# Side-chain swaps in an antibody Fv against a DUF2087 protein

The target is a DUF2087 domain-containing protein from Sphingomonadaceae.

Target sequence: MYADELQQELLALDTVLQDREVNRNERATILIAECLGSGPMPGPEIIDRLHQLGFNRRHVGIRLERDRGGPWRRTDDGHYQLNP

Starting Fv, numbered sequentially along each chain: VH: EVQLVESGGGLVQPGGSLRLSCAASGLKLHKNKMSWVRQAPGKGLEWVSVFIVLDFTLNADSVKGRFTISRDNSKNTLYLQMNSLRAEDTAVYYCARRTRSGTFDVWGQGTTVTVSS VL: DIQMTQSPSSLSASVGDRVTITCRASQSSNILANWYQQKPGKAPKLLIYANSNLQSGVPSRFSGSGSGTDFTLTISSLQPEDFAIYYCQESGDSPLKVTFGPGTKVDIK

This is the structural model for those sequences.
């Protein structure tokens, strides 16, 4: 579904992460943060983008919640945003 | 409006260390991919390192294990720690913003590093 | 890693000439080329990104083209301020790592 510049960067990044044997939870965290690198993004879009890379949708949702308060926060409109 | 200002260059012996700084204004480092690119005297441009996201970074093979890119978001400043310096590291070092298309659209003025006995 | 070559390495041209510089990548997978101008003592300036897109503020006499492994930068009517070194740069194989070409010097004839 996604074929834009961000999706190309996500694929390239995940390839490097897999080559470095980064575990699946850490890969998800880094890739989610990459999605948020240029600004806030809705949760469903983040999940869809990582699913396109081969992640389970529920797994991505769990990572979004588990890492909330660390690298990112969730706003009332359902968007996620990197913490400074 | 967007400015990148490098500092920290100088003369250093082979085997020595040096830390470069790049102070950014008009952009937030945590929202942008930042790179170091160098240019040896009379030579072309060589990509050195990129800060991607969180603590994940990549280095060119020529500097792997010797150079470390980092940033301080509270100071909006990018760094390059250079260890085990060699004569071939002599160059002007530029700080640059890397776009998603892999281009460098904003550049600093550069800071000169000379590695010499 | 991808290696980039440029041709010619240098050229002499007169104001008003049409100038073409070529860049070639060692591999052909999904390569995009960017082009930069650099004047003595100055940082590079982006001219063209993703093969053919003109950067904002760059005069329309600059254009880019190409695909696969072969890319060109064209200056349709050379101006006095265009005497500089021109670099191509690839970003297609891995947008996280990039390679610059060796440069083409454009001098006054």
């Amino acid at each position: 579904m996604y074929a834009d510049e961000l999706q190309q960067e996500l694929l390239a990044l995940d390839t490097v992460l897999q080559d470095r044997e980064v575990n699946r939870n850490e890969r998800a965290t880094i890739l989610i943060a990459e999605c948020l690198g240029s600004g806030p993004m809705p949760g469903p879009e983040i999940i869809d983008r990582l699913h396109q890379l081969g992640f389970n949708r529920r797994h991505v949702g769990i990572r979004l919640e588990r890492d909330r308060g660390g690298p990112w926060r969730r706003t009332d409109d359902g968007h996620y945003q990197l913490n400074p | 409006e967007v400015q990148l200002v490098e500092s920290g260059g100088g003369l250093v012996q082979p085997g020595g260390s040096l830390r470069l700084s790049c102070a950014a204004s008009g952009l937030k480092l945590h929202k942008n991919k930042m790179s170091w690119v160098r240019q040896a005297p009379g030579k072309g441009l060589e990509w050195v390192s990129v800060f991607i996201v969180l603590d994940f970074t990549l280095n060119a093979d020529s500097v792997k294990g010797r150079f470390t890119i980092s940033r301080d978001n509270s100071k909006n400043t990018l760094y390059l720690q250079m260890n085990s310096l060699r004569a071939e590291d002599t160059a002007v070092y530029y700080c640059a913003r890397r776009t998603r298309s892999g281009t460098f659209d904003v550049w600093g003025q550069g800071t000169t590093v000379t590695v010499s006995s | 890693d991808i290696q980039m070559t440029q041709s010619p390495s240098s050229l002499s041209a007169s104001v008003g000439d049409r100038v073409t510089i070529t860049c070639r990548a060692s591999q052909s997978s999904n390569i995009l080329a960017n082009w930069y101008q650099q004047k003595p003592g100055k940082a590079p300036k982006l001219l063209i990104y993703a093969n053919s897109n003109l950067q904002s503020g760059v005069p329309s006499r600059f254009s880019g083209s190409g695909s696969g492994t072969d890319f060109t930068l064209t200056i349709s009517s050379l101006q006095p301020e265009d005497f500089a070194i021109y670099y191509c740069q690839e970003s297609g194989d891995s947008p996280l790592k990039v390679t610059f070409g060796p440069g083409t010097k454009v001098d006054i004839k």

All structures here, and all verdicts on whether a swap helps or hurts binding, are computed rather than measured.

## CDR-L3 and CDR-H2 against the target helices

Trial 1 swaps L to N at light position 96, which is predicted to be inconsequential for binding. Light L96 rests against target A12 and L13, whereas the polar asparagine only grazes target V16. Elsewhere, heavy R98 loses its salt bridge to target E9, while heavy L58 picks up target V16 and heavy R100 picks up target E5. These shifts may cancel out. The starting Fv remains the best design so far.

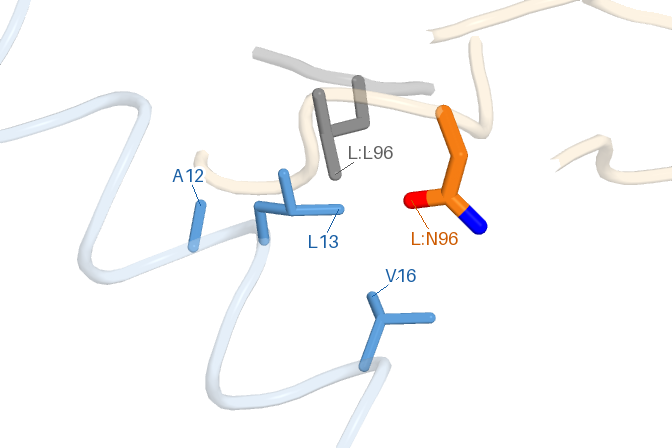
L to N at light position 96 beside target A12, L13 and V16, with the old side chain in gray, the new one in orange and target residues in blue. Throughout, dashed lines are the polar contacts of just the one model drawn; the discussion ignores those that don't recur across predictions.

Trial 2 is L to A at heavy position 54, and the short version is far worse predicted binding. The leucine nestles against target T29, I30 and A33, a largely nonpolar patch of helix. With alanine, the model finds no reliable bound arrangement. A lone methyl group probably cannot cover that patch, so leucine stays.

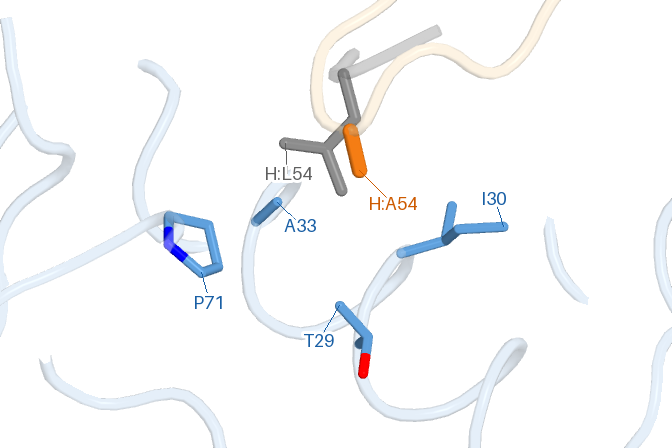
L to A at heavy position 54, with target T29, I30, A33 and P71.

Trial 3 pairs L to F at heavy position 58 with P to L at light position 95. Their computed effect is to reduce binding. Heavy F58 presses on target V16 and R20, which the leucine only brushed, and light position 95 trades target A12 for E9. Some neighbors gain contacts, but heavy I52 loses target L13, heavy F56 loses target V16, and heavy R98 loses its bridge to target E9. This trial alone cannot divide the blame, and neither swap is kept.

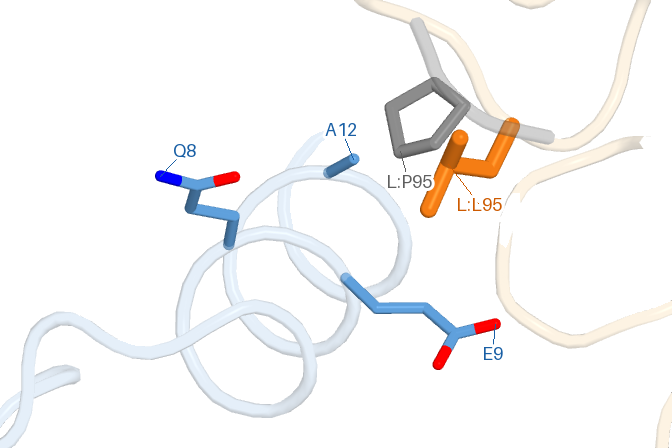
P to L at light position 95, with target Q8, E9 and A12.

## The CDR1 loops

Trial 4 swaps K to L at heavy position 31, and the variant is predicted to associate with the target more readily than the best design so far. The lysine skims target G37 and S38. The leucine sits just as lightly against target L36, G37 and L82, while heavy framework residue N73 gains target P84 and light L96 gains target V16. A moderately sized nonpolar side chain plausibly suits those target leucines better than a charged one. Heavy L31 is carried forward.

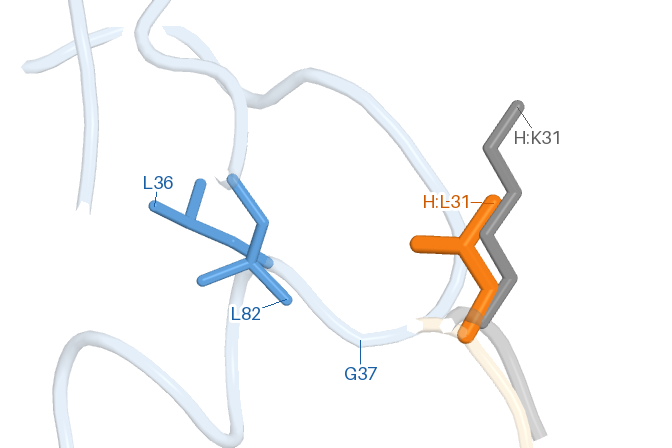
K to L at heavy position 31, with target L36, G37 and L82.

Trial 5, N to G at light position 30, keeps predicted affinity level with the best design so far. Neither residue makes a lasting contact with the target, so removing the side chain presumably costs the interface nothing. The swap is not adopted.

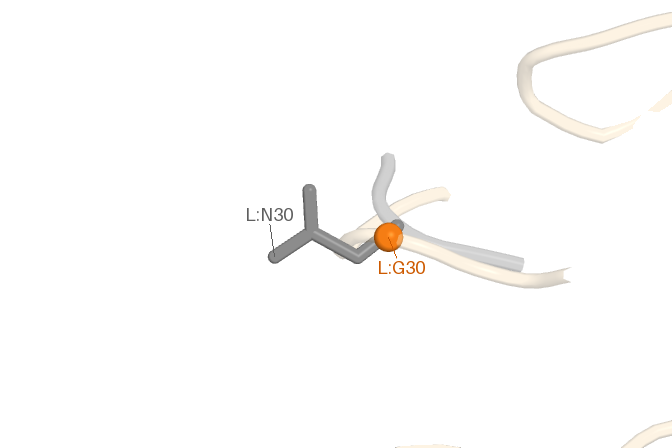
N to G at light position 30, with the old binder laid onto the new pose and no target residue close enough to draw.

Trial 6 swaps L to F at heavy position 31, and one would expect this variant to bind more weakly. The ring settles more firmly on target L82, heavy H30 gains a hydrogen bond to the backbone of target N83, and heavy R100 reaches target E5. However, heavy N73 loses target P84. The bulkier ring may shift how the target's C-terminus sits, though the contacts do not clearly explain the drop. Heavy L31 stays.

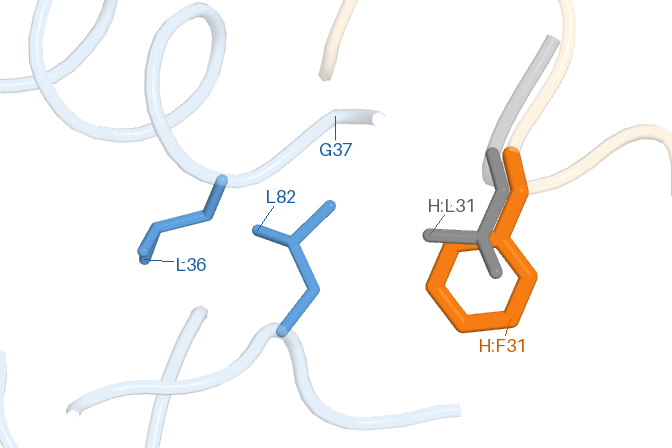
L to F at heavy position 31, with target L36, G37 and L82.

Trial 7, H to M at heavy position 30, makes no real difference to modelled binding. Histidine lies against target P84, and the flexible methionine reaches both L82 and P84 on the target. That extra nonpolar contact is apparently not enough to matter, so histidine is retained.

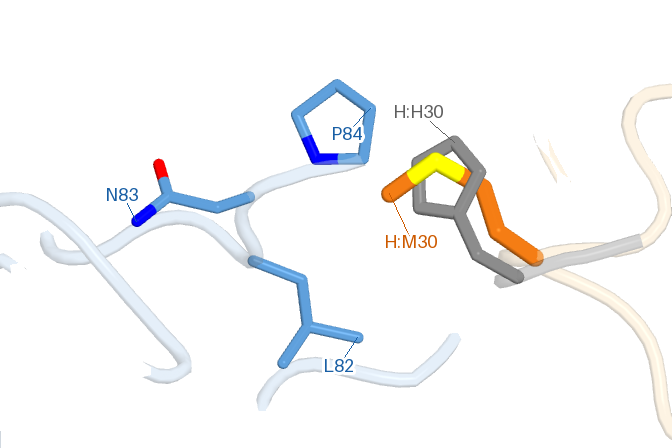
H to M at heavy position 30, with target L82, N83 and P84.

## Along CDR-H2

Trial 8 is L to V at heavy position 54. In short, predicted binding is much worse. Leucine's fit against target T29, I30 and A33 gives way to a complex that cannot be placed with confidence. Valine is also hydrophobic, but it is shorter and branches next to the backbone, which suggests that reach and shape matter here. The swap is dropped.

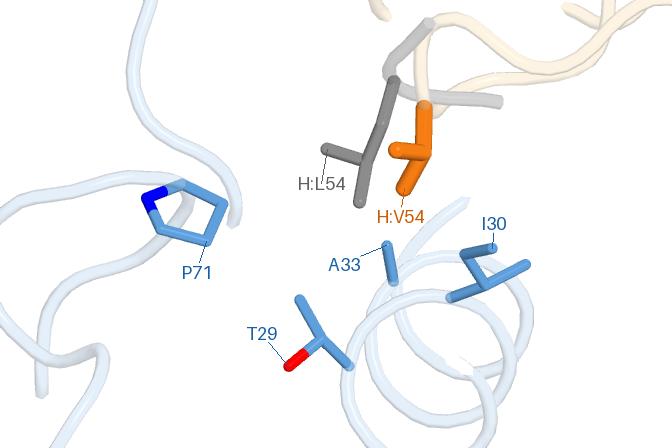
L to V at heavy position 54, with target T29, I30, A33 and P71.

Trial 9 combines I to N at heavy position 52 with L to R at heavy position 54, and the predicted effect is to reduce binding sharply. Beforehand, heavy I52 leans on target L13 and heavy L54 covers its helical patch. Afterward, there is no dependable docking to inspect. Both swaps put polar groups where nonpolar ones met the target, a likely cost, but their effects cannot be separated. Neither is kept.

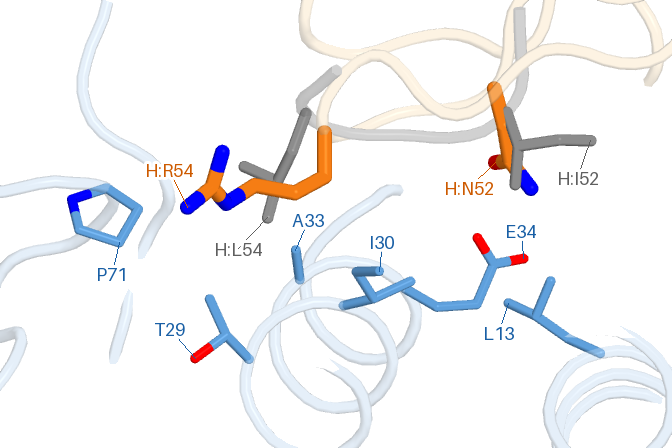
I to N at heavy position 52 and L to R at heavy position 54, with target L13, T29, I30, A33 and E34.

Trial 10 swaps L to P at heavy position 54, giving a variant computed to associate far less readily. No trustworthy arrangement replaces the contacts with target T29, I30 and A33. Proline lacks leucine's reach and also restricts the backbone, so it may distort the loop. Leucine stays.

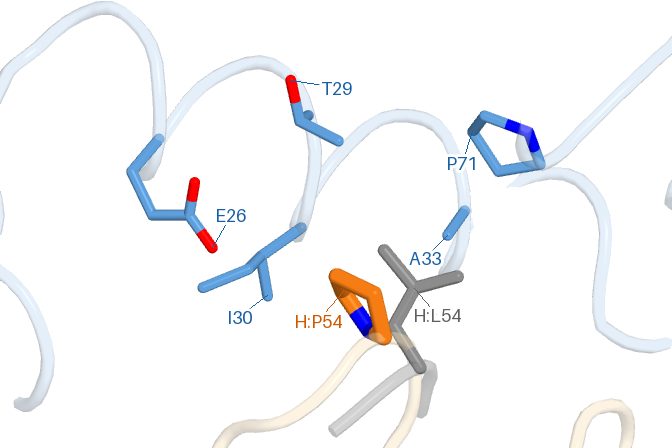
L to P at heavy position 54, with target E26, T29, I30 and A33.

Trial 11 makes the L to F swap at heavy position 58 on its own, and it lowers predicted affinity. Leucine lightly touches target V16 and R20, while phenylalanine lies against R20. Light P95 gains target V16, but heavy I52, L54 and F56 lose target L13, I30 and R20, respectively. The ring seems to make its contact at the expense of the rest of the loop, and it is not kept.

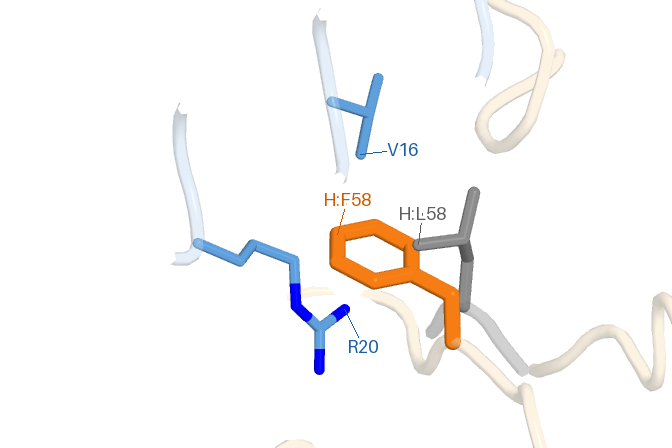
L to F at heavy position 58, with target V16 and R20.

## The target's C-terminus and helical faces

Trial 12 joins H to Y at heavy position 30 with S to N at light position 94. One would expect this variant to bind more tightly than the best design so far. Where histidine meets only target P84, tyrosine spreads across target L82, N83 and P84. Light N94 just reaches target A12, whereas the serine had no steady partner. The gain comes despite heavy R100 losing a salt bridge to target E34 and light L96 losing target V16. Tyrosine's broad ring is a tempting explanation, but neither swap is tested alone. Both are carried forward.

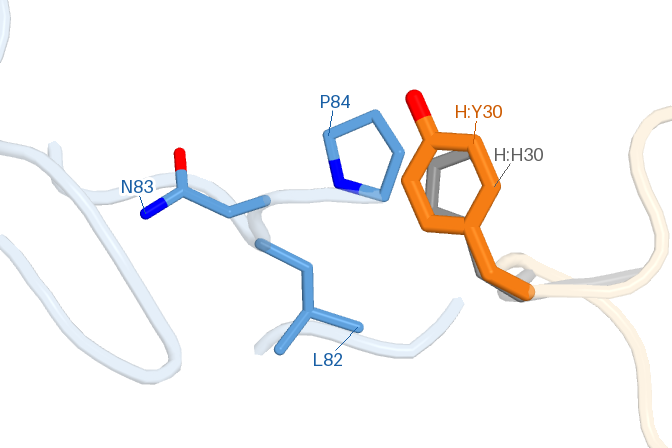
H to Y at heavy position 30, with target L82, N83 and P84.

Trial 13, L to E at heavy position 54, is predicted to be very harmful to binding. The leucine covers target T29, I30 and A33, and with glutamate the model settles on no convincing complex. Burying a carboxylate there would probably strip away its water without supplying a positive partner. The swap is discarded.

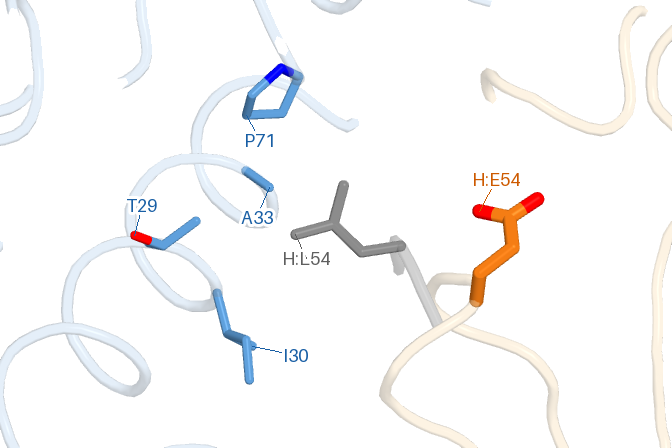
L to E at heavy position 54, with the variant laid onto the earlier design's pose near target T29, I30, A33 and P71.

Trial 14 is L to F at light position 96, and the short version is better predicted binding. Phenylalanine keeps leucine's contacts with target A12 and L13 and extends to target E9, which light P95 stops touching. Since asparagine was about as good as leucine here, leucine may have been contributing little, while the larger ring covers enough helix to count. Light F96 is carried forward.

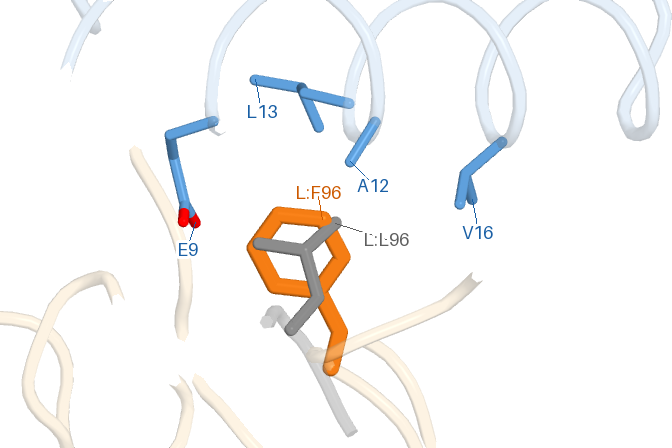
L to F at light position 96, with target E9, A12, L13 and V16.

## CDR-H2 and its neighbors

Trial 15 repeats L to F at heavy position 58 in the updated design, and its modelled effect is again to reduce binding. The leucine now sits against target V16, and phenylalanine exchanges that for target R20. Heavy R100 gains a salt bridge to target E34, but heavy I52 loses target L13. That loss accompanies every heavy F58 variant, which supports the idea that the ring unseats the loop. Leucine stays.

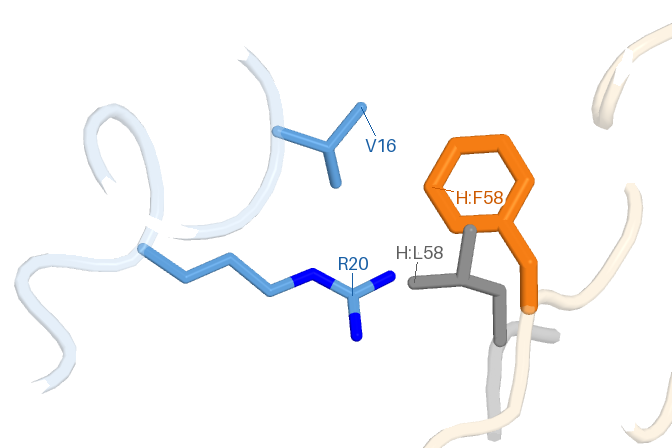
L to F at heavy position 58, beside target V16 and R20.

Trial 16 swaps V to R at heavy position 53, and the variant is predicted to associate more readily. Valine contacts only target A33. Arginine preserves that contact, lies along target E34 and forms a salt bridge with it. The likely advantage is that its hydrocarbon stem does valine's job while its charged tip reaches the acid. Heavy R53 is carried forward.

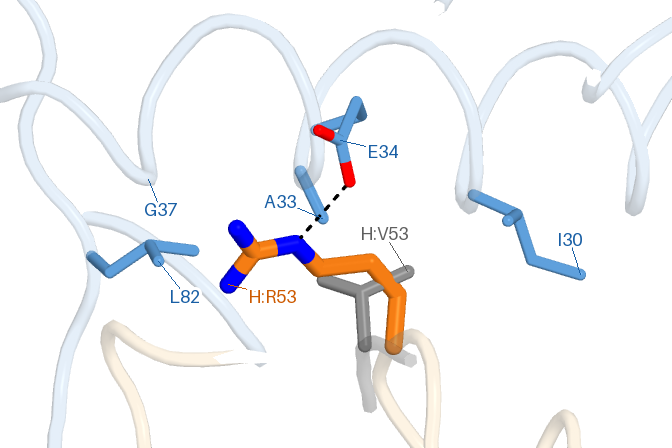
V to R at heavy position 53, with target I30, A33, E34 and G37.

Trial 17 combines Y to H at heavy position 30 with R to T at heavy position 53. Against the best design so far, the pair greatly lowers computed affinity. Histidine keeps target P84 but gives up L82 and N83, and threonine keeps target A33 but gives up E34, salt bridge included. A new bridge from heavy R100 to target E9 evidently does not compensate. Either loss could contribute, and neither swap is kept.

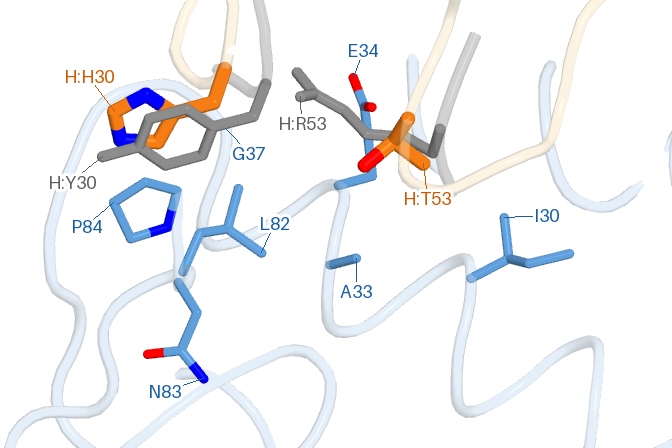
Y to H at heavy position 30 and R to T at heavy position 53, with target A33, E34, L82, N83 and P84.

Trial 18 pairs I to V at heavy position 52 with R to A at heavy position 53, and one would expect far weaker binding. Heavy V52 still meets target L13, but heavy A53 only brushes target I30 and E34, losing arginine's packing and salt bridge. Heavy R100 again gains a bridge to target E9. The contacts point toward the missing arginine, although the valine's share is not isolated. Both swaps are dropped.

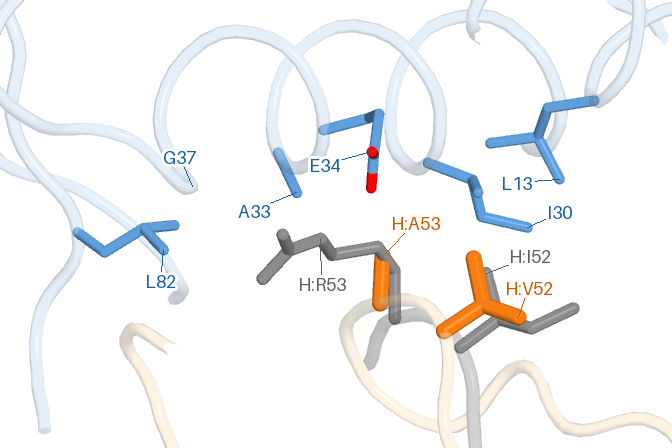
I to V at heavy position 52 and R to A at heavy position 53, with target L13, I30, A33 and E34.

## The whole interface

The best design overall comes from trial 16 and carries heavy Y30, L31 and R53 with light N94 and F96. It is predicted to bind far better than the starting Fv, and its interface is modelled with confidence.

Final sequence: VH: EVQLVESGGGLVQPGGSLRLSCAASGLKLYLNKMSWVRQAPGKGLEWVSVFIRLDFTLNADSVKGRFTISRDNSKNTLYLQMNSLRAEDTAVYYCARRTRSGTFDVWGQGTTVTVSS VL: DIQMTQSPSSLSASVGDRVTITCRASQSSNILANWYQQKPGKAPKLLIYANSNLQSGVPSRFSGSGSGTDFTLTISSLQPEDFAIYYCQESGDNPFKVTFGPGTKVDIK

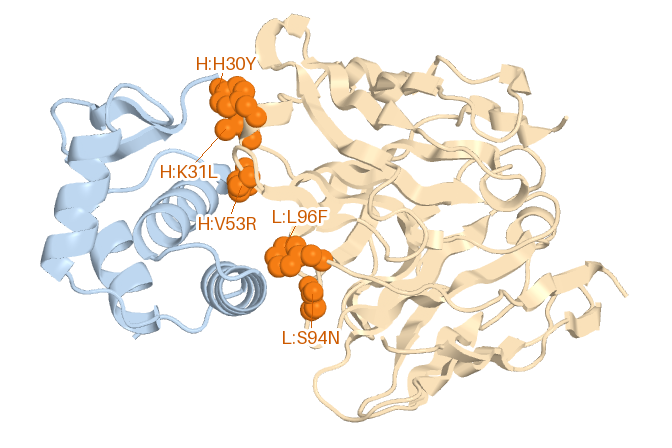
The final complex, with the target in pale blue, the binder in pale orange and side chains that differ from the start as orange spheres.

The predictions favor a hydrophobic center built on CDR-H2. Heavy position 54 wants leucine against target T29, I30 and A33. Beside it, heavy I52 meets target L13, and heavy F56 spans target L13, V16, L17, R20 and I30, though that ring is never varied. An aromatic at light position 96 extends the coverage over target E9, A12, L13 and V16.

Around that center, the models favor positive side chains facing the target's acids. Heavy R53 pairs with target E34, alongside the unvaried heavy K33, which bridges target E9 and E34, and heavy R98, which bridges target E9. At the target's C-terminus, they favor leucine at heavy position 31 and tyrosine at heavy position 30, the latter introduced only together with light N94.

The predictions argue against shorter or charged side chains or proline at heavy position 54, against phenylalanine at heavy positions 31 and 58, and probably against shrinking heavy R53. Added bulk appears to pay off where it reaches more of the target while leaving the heavy-chain loops seated.